# Shaping a minibinder against ribonuclease VapC

An isoleucine on one helix of ribonuclease VapC, from Roseateles, presents a hydrophobic side chain amid positively charged arginines. It belongs to the site addressed here by a 72-residue minibinder. All the structures and binding effects that follow are computed, and none has been measured.

Target sequence: MAAAGASHSTSTPRTTQQGQASQAPANQAGSPSRRRPQGGDVIVVDSSVWVDFFNGAESMERDTLRELIRRAPSQVVVPELVLYEVLCGFRDERQKRKAKEAFEALECVQSLSLQGAERAAQRYQDLRSKGITIRSHIDVLLASYCIDHDLVLLQRDRDFHPFAQHFGLRLLQPLH

Starting binder: MEFDDNESFFEVIRRRARNLSDDELDALAEEILNEYAGSSDPDFIFLALYRLFRERGLAEEFAEKYPDFFMR

The predicted pose of the binder on its target:
């Protein structure tokens, strides 16, 4: 299944003075975003960041998620893997209901597929061949899904870094 | 912000929005934002309103109008 990657080739890295305070192109062609996604990016947020968000724990990643939700909620996607991990972590039914309602405001998707599982397993084995063992299989599946579909991941767990280093996982930089 | 334990906050505001025009929906959103301005869960209120507008095809308009309301 081909990833639905946004085209990053803009015929208008214009430019000139448009859209931003800077002369930088309207859309930052070729530059990775340090604070927010480029237009058209789809963002997945890892469960640890969602937990910070719902618990009110302060972190740069939580603040980045709040900014994403306020400015571009249609770019945030919740895979069922994330939904599962977050809901499993609540012991209070009232808080679980609030988290579920928040996810229902966003685009929830099914990320798992047979071919996706095979690719994720191969990436897990490739990392193991390099001496790197990812403890969470959910993290492997989530990272692999993001790689397959050219999605950007907001996370605070260093276990995702090998996927960026070896397989091109795109990580969103938190706000400062 | 606590609501009746037996009723979803989203369903309450969806019911209030039934049969409203787009302009009336904007007025309701402002009323809800003011009604819950002291809420301990401003992000939850924002997401519920965003969902309401999204169901009407107005998600982008809402995000443009209210991006900073609860960040002040």
């Amino acid at each position: 299944m081909a990833a639905a990657g946004a085209s990053h080739s803009t015929s208008t890295p214009r430019t000139t003075q448009q859209g931003q305070a800077s002369q930088a192109p309207a859309n930052q062609a070729g530059s990775p975003s340090r604070r927010r996604p480029q237009g058209g990016d789809v963002i997945v947020v890892d469960s640890s960041v969602w937990v910070d968000f719902f618990n009110g724990a302060e972190s740069m990643e939580r603040d980045t998620l709040r900014e994403l939700i306020r400015r571009a909620p249609s770019q945030v996607v919740v895979p069922e893997l994330v939904l599962y991990e977050v809901l499993c972590g609540f012991r209070d039914e009232r808080q679980k209901r609030k988290a579920k309602e928040a996810f229902e405001a966003l685009e929830c998707v099914q990320s798992l597929s047979l071919q996706g599982a095979e690719r994720a397993a191969q990436r897990y084995q490739d990392l193991r061949s390099k001496g790197i063992t990812i403890r969470s299989h959910i993290d492997v599946l989530l990272a692999s899904y993001c790689i397959d579909h050219d999605l950007v991941l907001l996370q605070r767990d260093r276990d995702f870094h090998p996927f960026a280093q070896h397989f091109g996982l795109r990580l969103l930089q938190p706000l400062h | 912000m606590e609501f009746d334990d037996n009723e979803s906050f989203f369903e309450v505001i969806r019911r209030r929005a039934r049969n409203l025009s787009d302009d009336e929906l904007d007025a309701l959103a402002e009323e809800i934002l003011n009604e819950y301005a002291g809420s301990s869960d401003p992000d939850f209120i924002f997401l519920a309103l965003y969902r309401l507008f999204r169901e009407r095809g107005l998600a982008e308009e809402f995000a443009e109008k209210y991006p900073d309301f609860f960040m002040r």

In the starting model, binder helix 3 lies across target F53, I69, A102, A105 and L106, with salt bridges around the edges. Each step mutates the current lead, initially the starting binder, and is judged against it.

## The terminal loops

The first step is S8P, in the binder's N-terminal loop, where the serine hydrogen-bonds to target E101. Predicted binding is about the same, and the mutation is not kept. Proline only grazes E101, but the backbone of binder F9 now bonds to that glutamate, which may compensate.

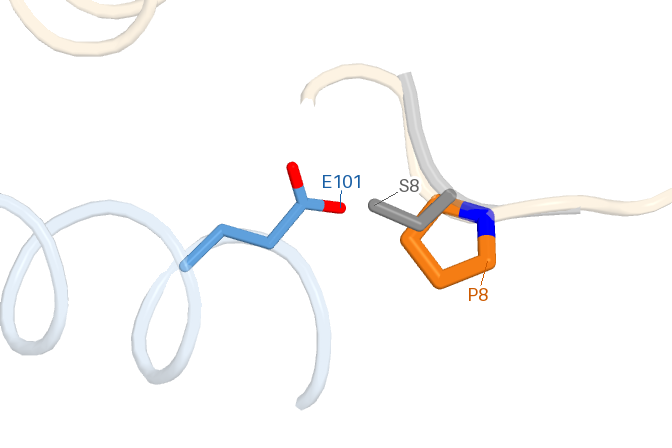
S8P beside target E101, with the old side chain in gray, the new one in orange and target residues in blue. Dashes in these pictures mark polar contacts in a single prediction; the text goes by what most predictions agree on, which may be fewer bonds.

E2H replaces a loop glutamate that rests against target R94 and forms a salt bridge with it. The computed effect is neutral, so E2 stays. Histidine finds no lasting contact, suggesting that this bridge near the chain's end is worth little.

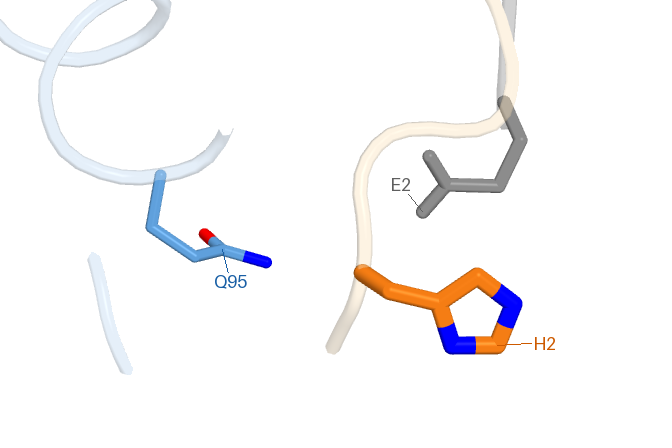
E2H near target Q95, with the old binder overlaid on the new pose.

S8G removes the serine side chain that bonds to target E101. The variant performs on a par with the lead in silico and is set aside. Glycine brushes target R97 and E101, and the binder F9 backbone again bonds to E101. The serine hydroxyl appears replaceable.

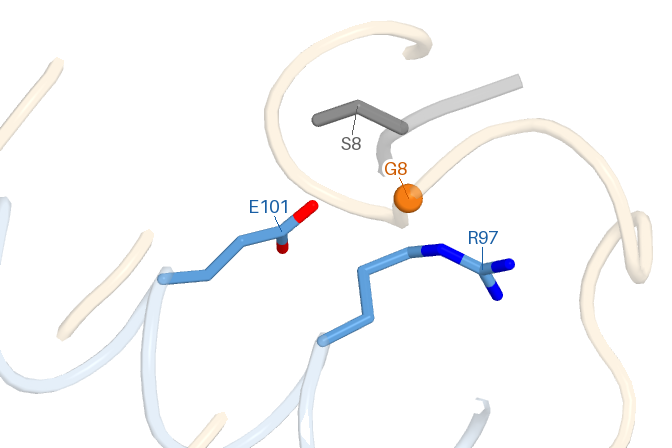
S8G with target R97 and E101.

In the C-terminal loop, M71E changes a methionine that lightly touches target E67 and R70. No real change in binding is predicted, and M71 remains. Despite its complementary charge, the glutamate only skims R70, while binder P67 settles against that arginine.

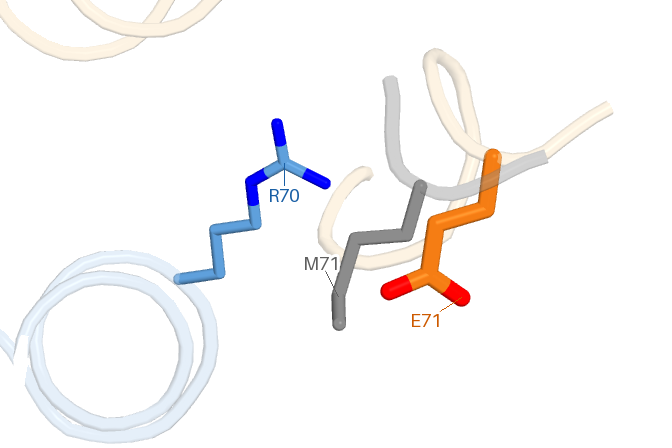
M71E near target R70, with the old binder overlaid on the new pose.

## Helix 3 and its surroundings

R51E reverses the charge of a helix 3 arginine that lies against target E104 and A105 and forms a salt bridge with E104. This variant is predicted to bind more weakly and is dropped. The glutamate retains only the A105 contact. Binder F10 gains packing on target E101, but binder D41, F44 and R54 each lose some. The likely cause is that an attraction to E104 has become a repulsion.

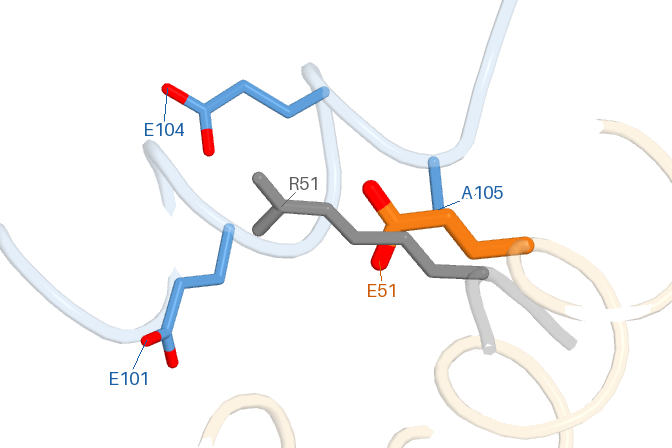
R51E with target E101, E104 and A105.

F44Q+F46E+R54V alters three residues of helix 3. Binder F44 sits against target K98 and E101, F46 covers target I69 and R70, and R54 hydrogen-bonds to the target backbone at E104, A105 and L106. The combination is predicted to diminish binding greatly and is discarded. No reliable pose emerges. Losing two aromatic surfaces and a hydrogen-bond donor could explain this, though their shares cannot be separated.

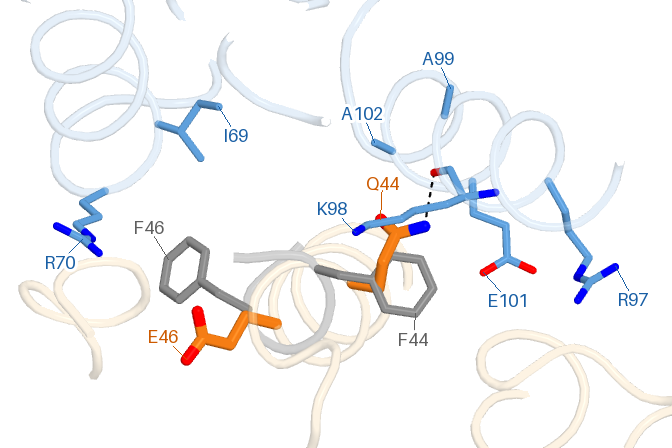
F44Q and F46E with target I69, R70, R97, K98, A99, E101 and A102.

Next comes P42I+A59G+F70K. Binder P42 in helix 3 and A59 in helix 4 have no stable target contact, and F70 in the C-terminal loop just reaches target R66 and R70. The variant is predicted to bind far more tightly and becomes the current lead.

I42 only grazes target R66, and G59 and K70 make no persistent contact. Elsewhere, binder F9 gains packing on target K98, and binder F44 shifts from target E101 to F54, while binder D41 and R54 lose some packing. The mutated residues' own contacts do not explain the gain. A subtle reseating of the binder is plausible, but this step cannot credit any one mutation.

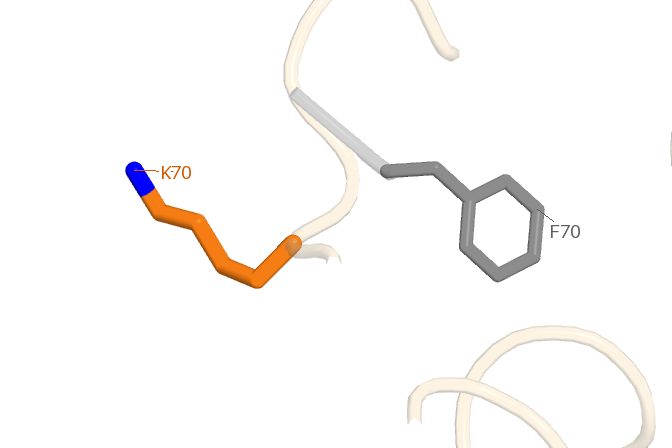
F70K, with the old binder overlaid on the new pose and no target residue close enough to draw.

## The charged rim

D5E lengthens an acidic residue in the binder's N-terminal loop that has a backbone hydrogen bond with target R97. Computed binding holds level, so D5 stays. Glutamate keeps that bond and adds a salt bridge to target R94. As at binder position 2, pairing with R94 seems to matter little, perhaps because water competes well for exposed charges.

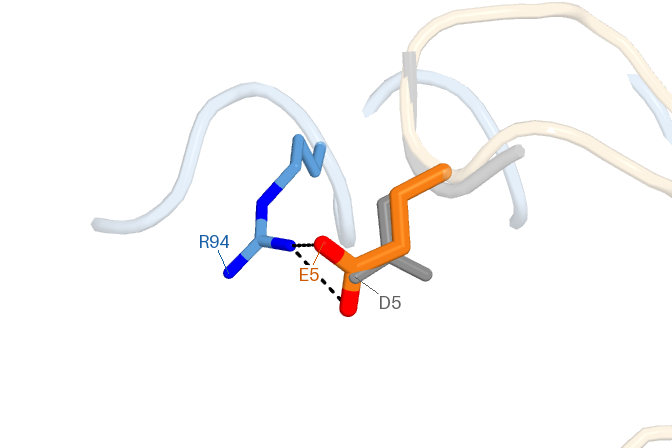
D5E with target R94.

F69D swaps out a C-terminal loop phenylalanine that leans on target R70. It is computed to be neither favorable nor unfavorable and is not adopted. The aspartate makes only glancing contact with target R71, so the ring's packing appears dispensable.

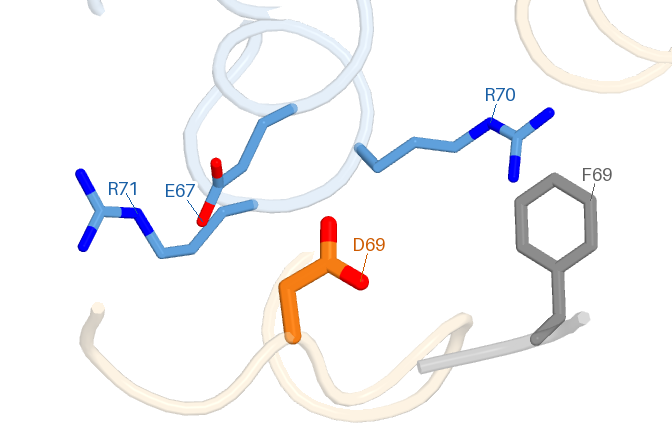
F69D with target E67, R70 and R71, the old binder overlaid on the new pose.

## Where helices 3 and 4 meet the target

In the current lead, binder S8 bonds to target E101, R54 bonds to the backbone of target A105, and E60 in helix 4 has no regular partner. S8H+R54F+E60L changes all three. The result is expected to be a much weaker binder and is rejected. Its pose is too uncertain to read contacts from. R54 is a reasonable suspect, since phenylalanine's side chain cannot donate a hydrogen bond and the earlier variant lacking R54 also lost its pose. Neither step isolates it, however.

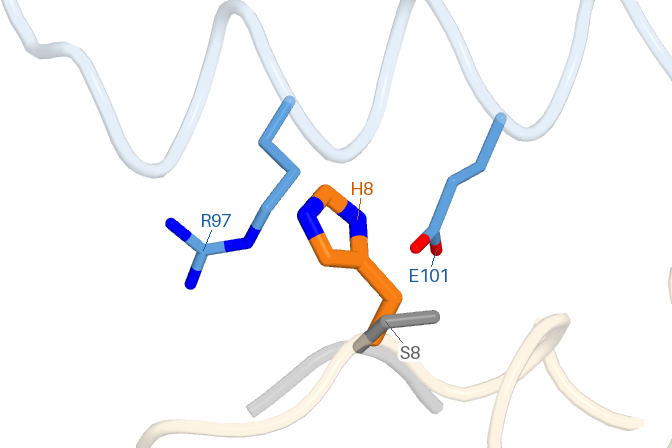
S8H with target R97 and E101.

F46W+Y50M+A63T changes binder F46, which covers target I69 and R70, along with Y50 and helix 4's A63, both of which rest on target P73. It underperforms in silico, and the lead stands. All three replacements keep those partners, M50 also reaches target A105, and binder D5 and F9 gain contacts with target R94 and E101, respectively. The contacts therefore do not explain the loss, though the new shapes may fit less snugly.

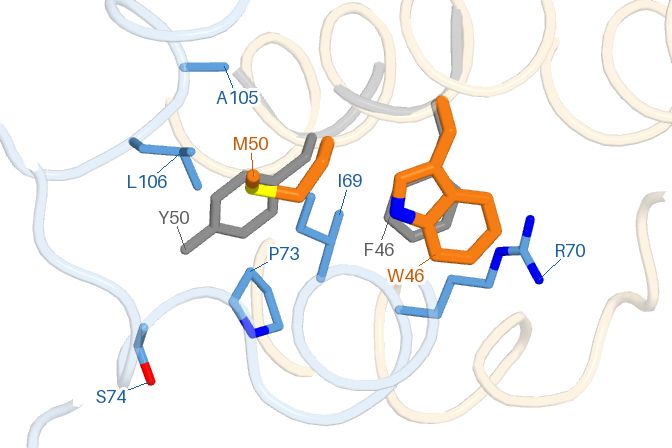
Y50M and F46W with target I69, R70, P73, S74, A105 and L106.

## The C-terminal loop beside target R70

P67A replaces a binder proline in faint contact with target R70 and R71. The mutation is predicted to boost binding and joins the current lead. A67 forms a backbone hydrogen bond with R70, while binder D43 gives up its salt bridge to that arginine. Removing proline's ring probably frees the loop to present its backbone to R70.

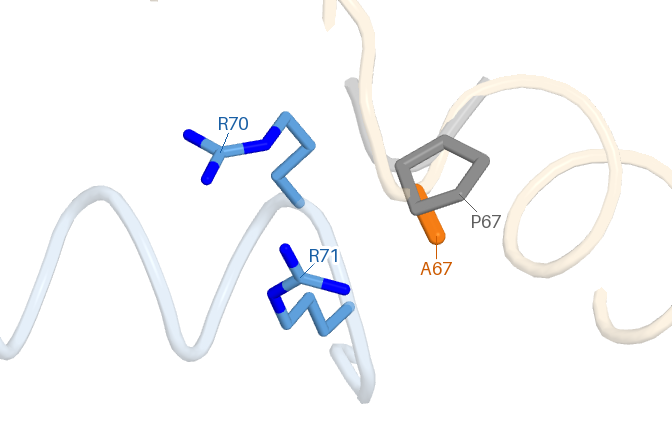
P67A with target R70 and R71.

K70F restores the binder's original phenylalanine in place of a lysine with no sustained target contact. The reversal is computed to be unfavorable, so K70 stays. The ring lies against target R70, but the binder's A67 hydrogen bond and M71 packing with that arginine both disappear. Phenylalanine may displace a better loop arrangement. This suggests that F70K contributed to the earlier gain, although the loop now also carries A67.

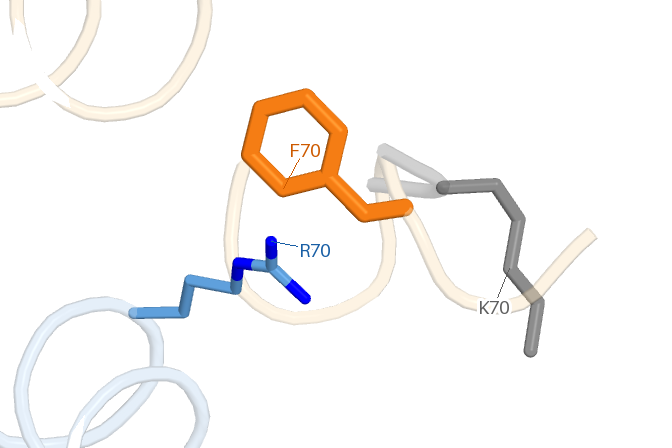
K70F with target R70, the old binder overlaid on the new pose.

## The middle and ends of helix 3

L47H changes the binder leucine nestled among target I69, A102, A105 and L106. The variant is predicted to bind far more weakly and is not kept. Histidine touches the same residues, while binder F46 loses its contact with I69 and binder D5 gains one with target R94. Burying a polar ring among nonpolar side chains likely costs hydrogen bonds to water that this patch cannot replace.

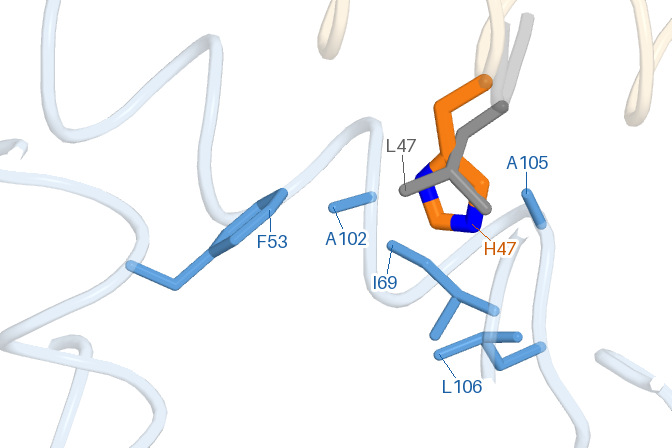
L47H among target F53, I69, A102, A105 and L106.

D41E extends the aspartate at the start of binder helix 3, which forms a salt bridge with target K98. Predicted binding is essentially unchanged, and D41 remains. Glutamate makes the same bridge, so either length seems to serve.

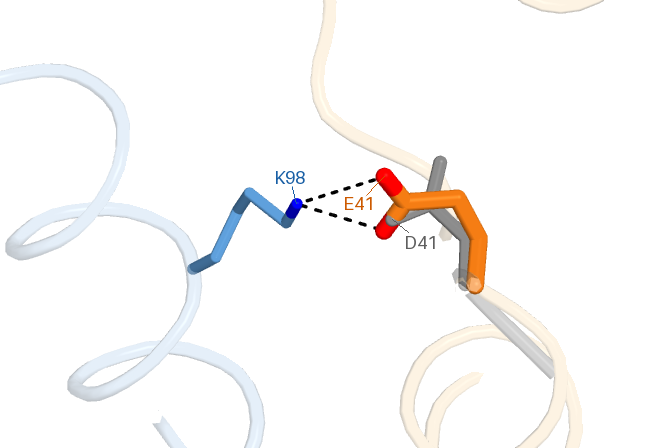
D41E with target K98.

E55R reverses a charge near the other end of helix 3, where the glutamate has no steady partner on the target. The variant matches the lead in silico and is not carried forward. Arginine finds no partner either, which probably explains the indifference.

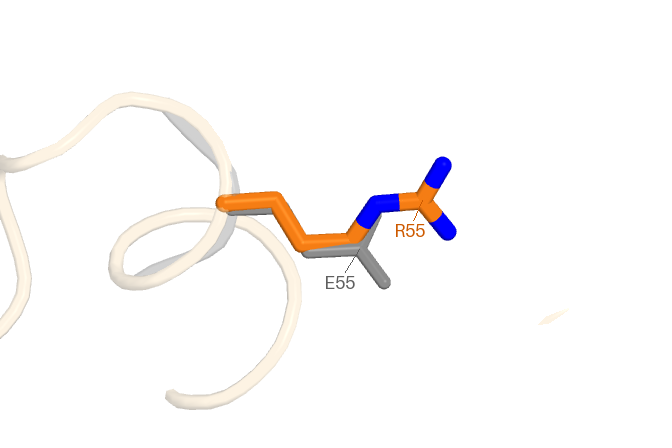
E55R, with no target residue close enough to draw.

## The complete interface

The best design carries P42I+A59G+P67A+F70K. It is predicted to bind far more tightly than the starting binder, with a confidently modelled interface.

Final binder: MEFDDNESFFEVIRRRARNLSDDELDALAEEILNEYAGSSDIDFIFLALYRLFRERGLGEEFAEKYADFKMR

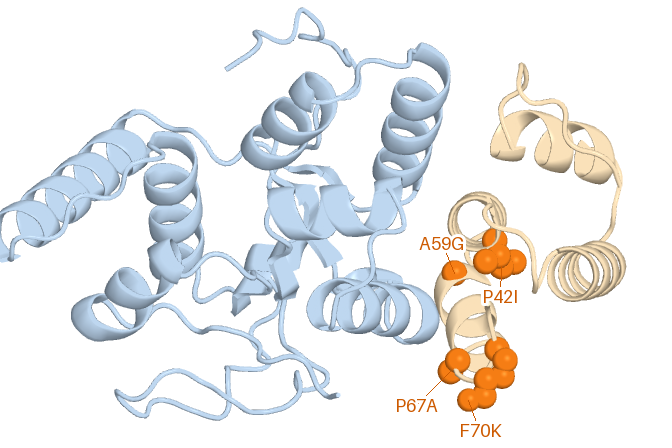
The whole final complex, with the target in pale blue, the binder in pale orange and side chains that differ from the start as orange spheres.

The predictions favor a binder anchored by helix 3. Binder position 47 needs a nonpolar side chain such as leucine for target I69, A102, A105 and L106, and position 51 favors a positive charge opposite target E104. Binder F44, F46 and Y50 supply aromatic packing, while R54 hydrogen-bonds to the target backbone. These four look worth preserving, though they were changed only in combinations. Acidic binder residues 41 and 43 pair with target K98 and R66.

In the C-terminal loop, the predictions favor alanine at 67 and lysine at 70, with the binder backbone engaging target R70. Binder positions 2, 5, 8, 55, 69 and 71 tolerate the substitutions tried without a computed gain. The changes to avoid are a polar ring at 47, an acid at 51, a return to proline at 67 or phenylalanine at 70, and stripping several helix 3 contacts at once.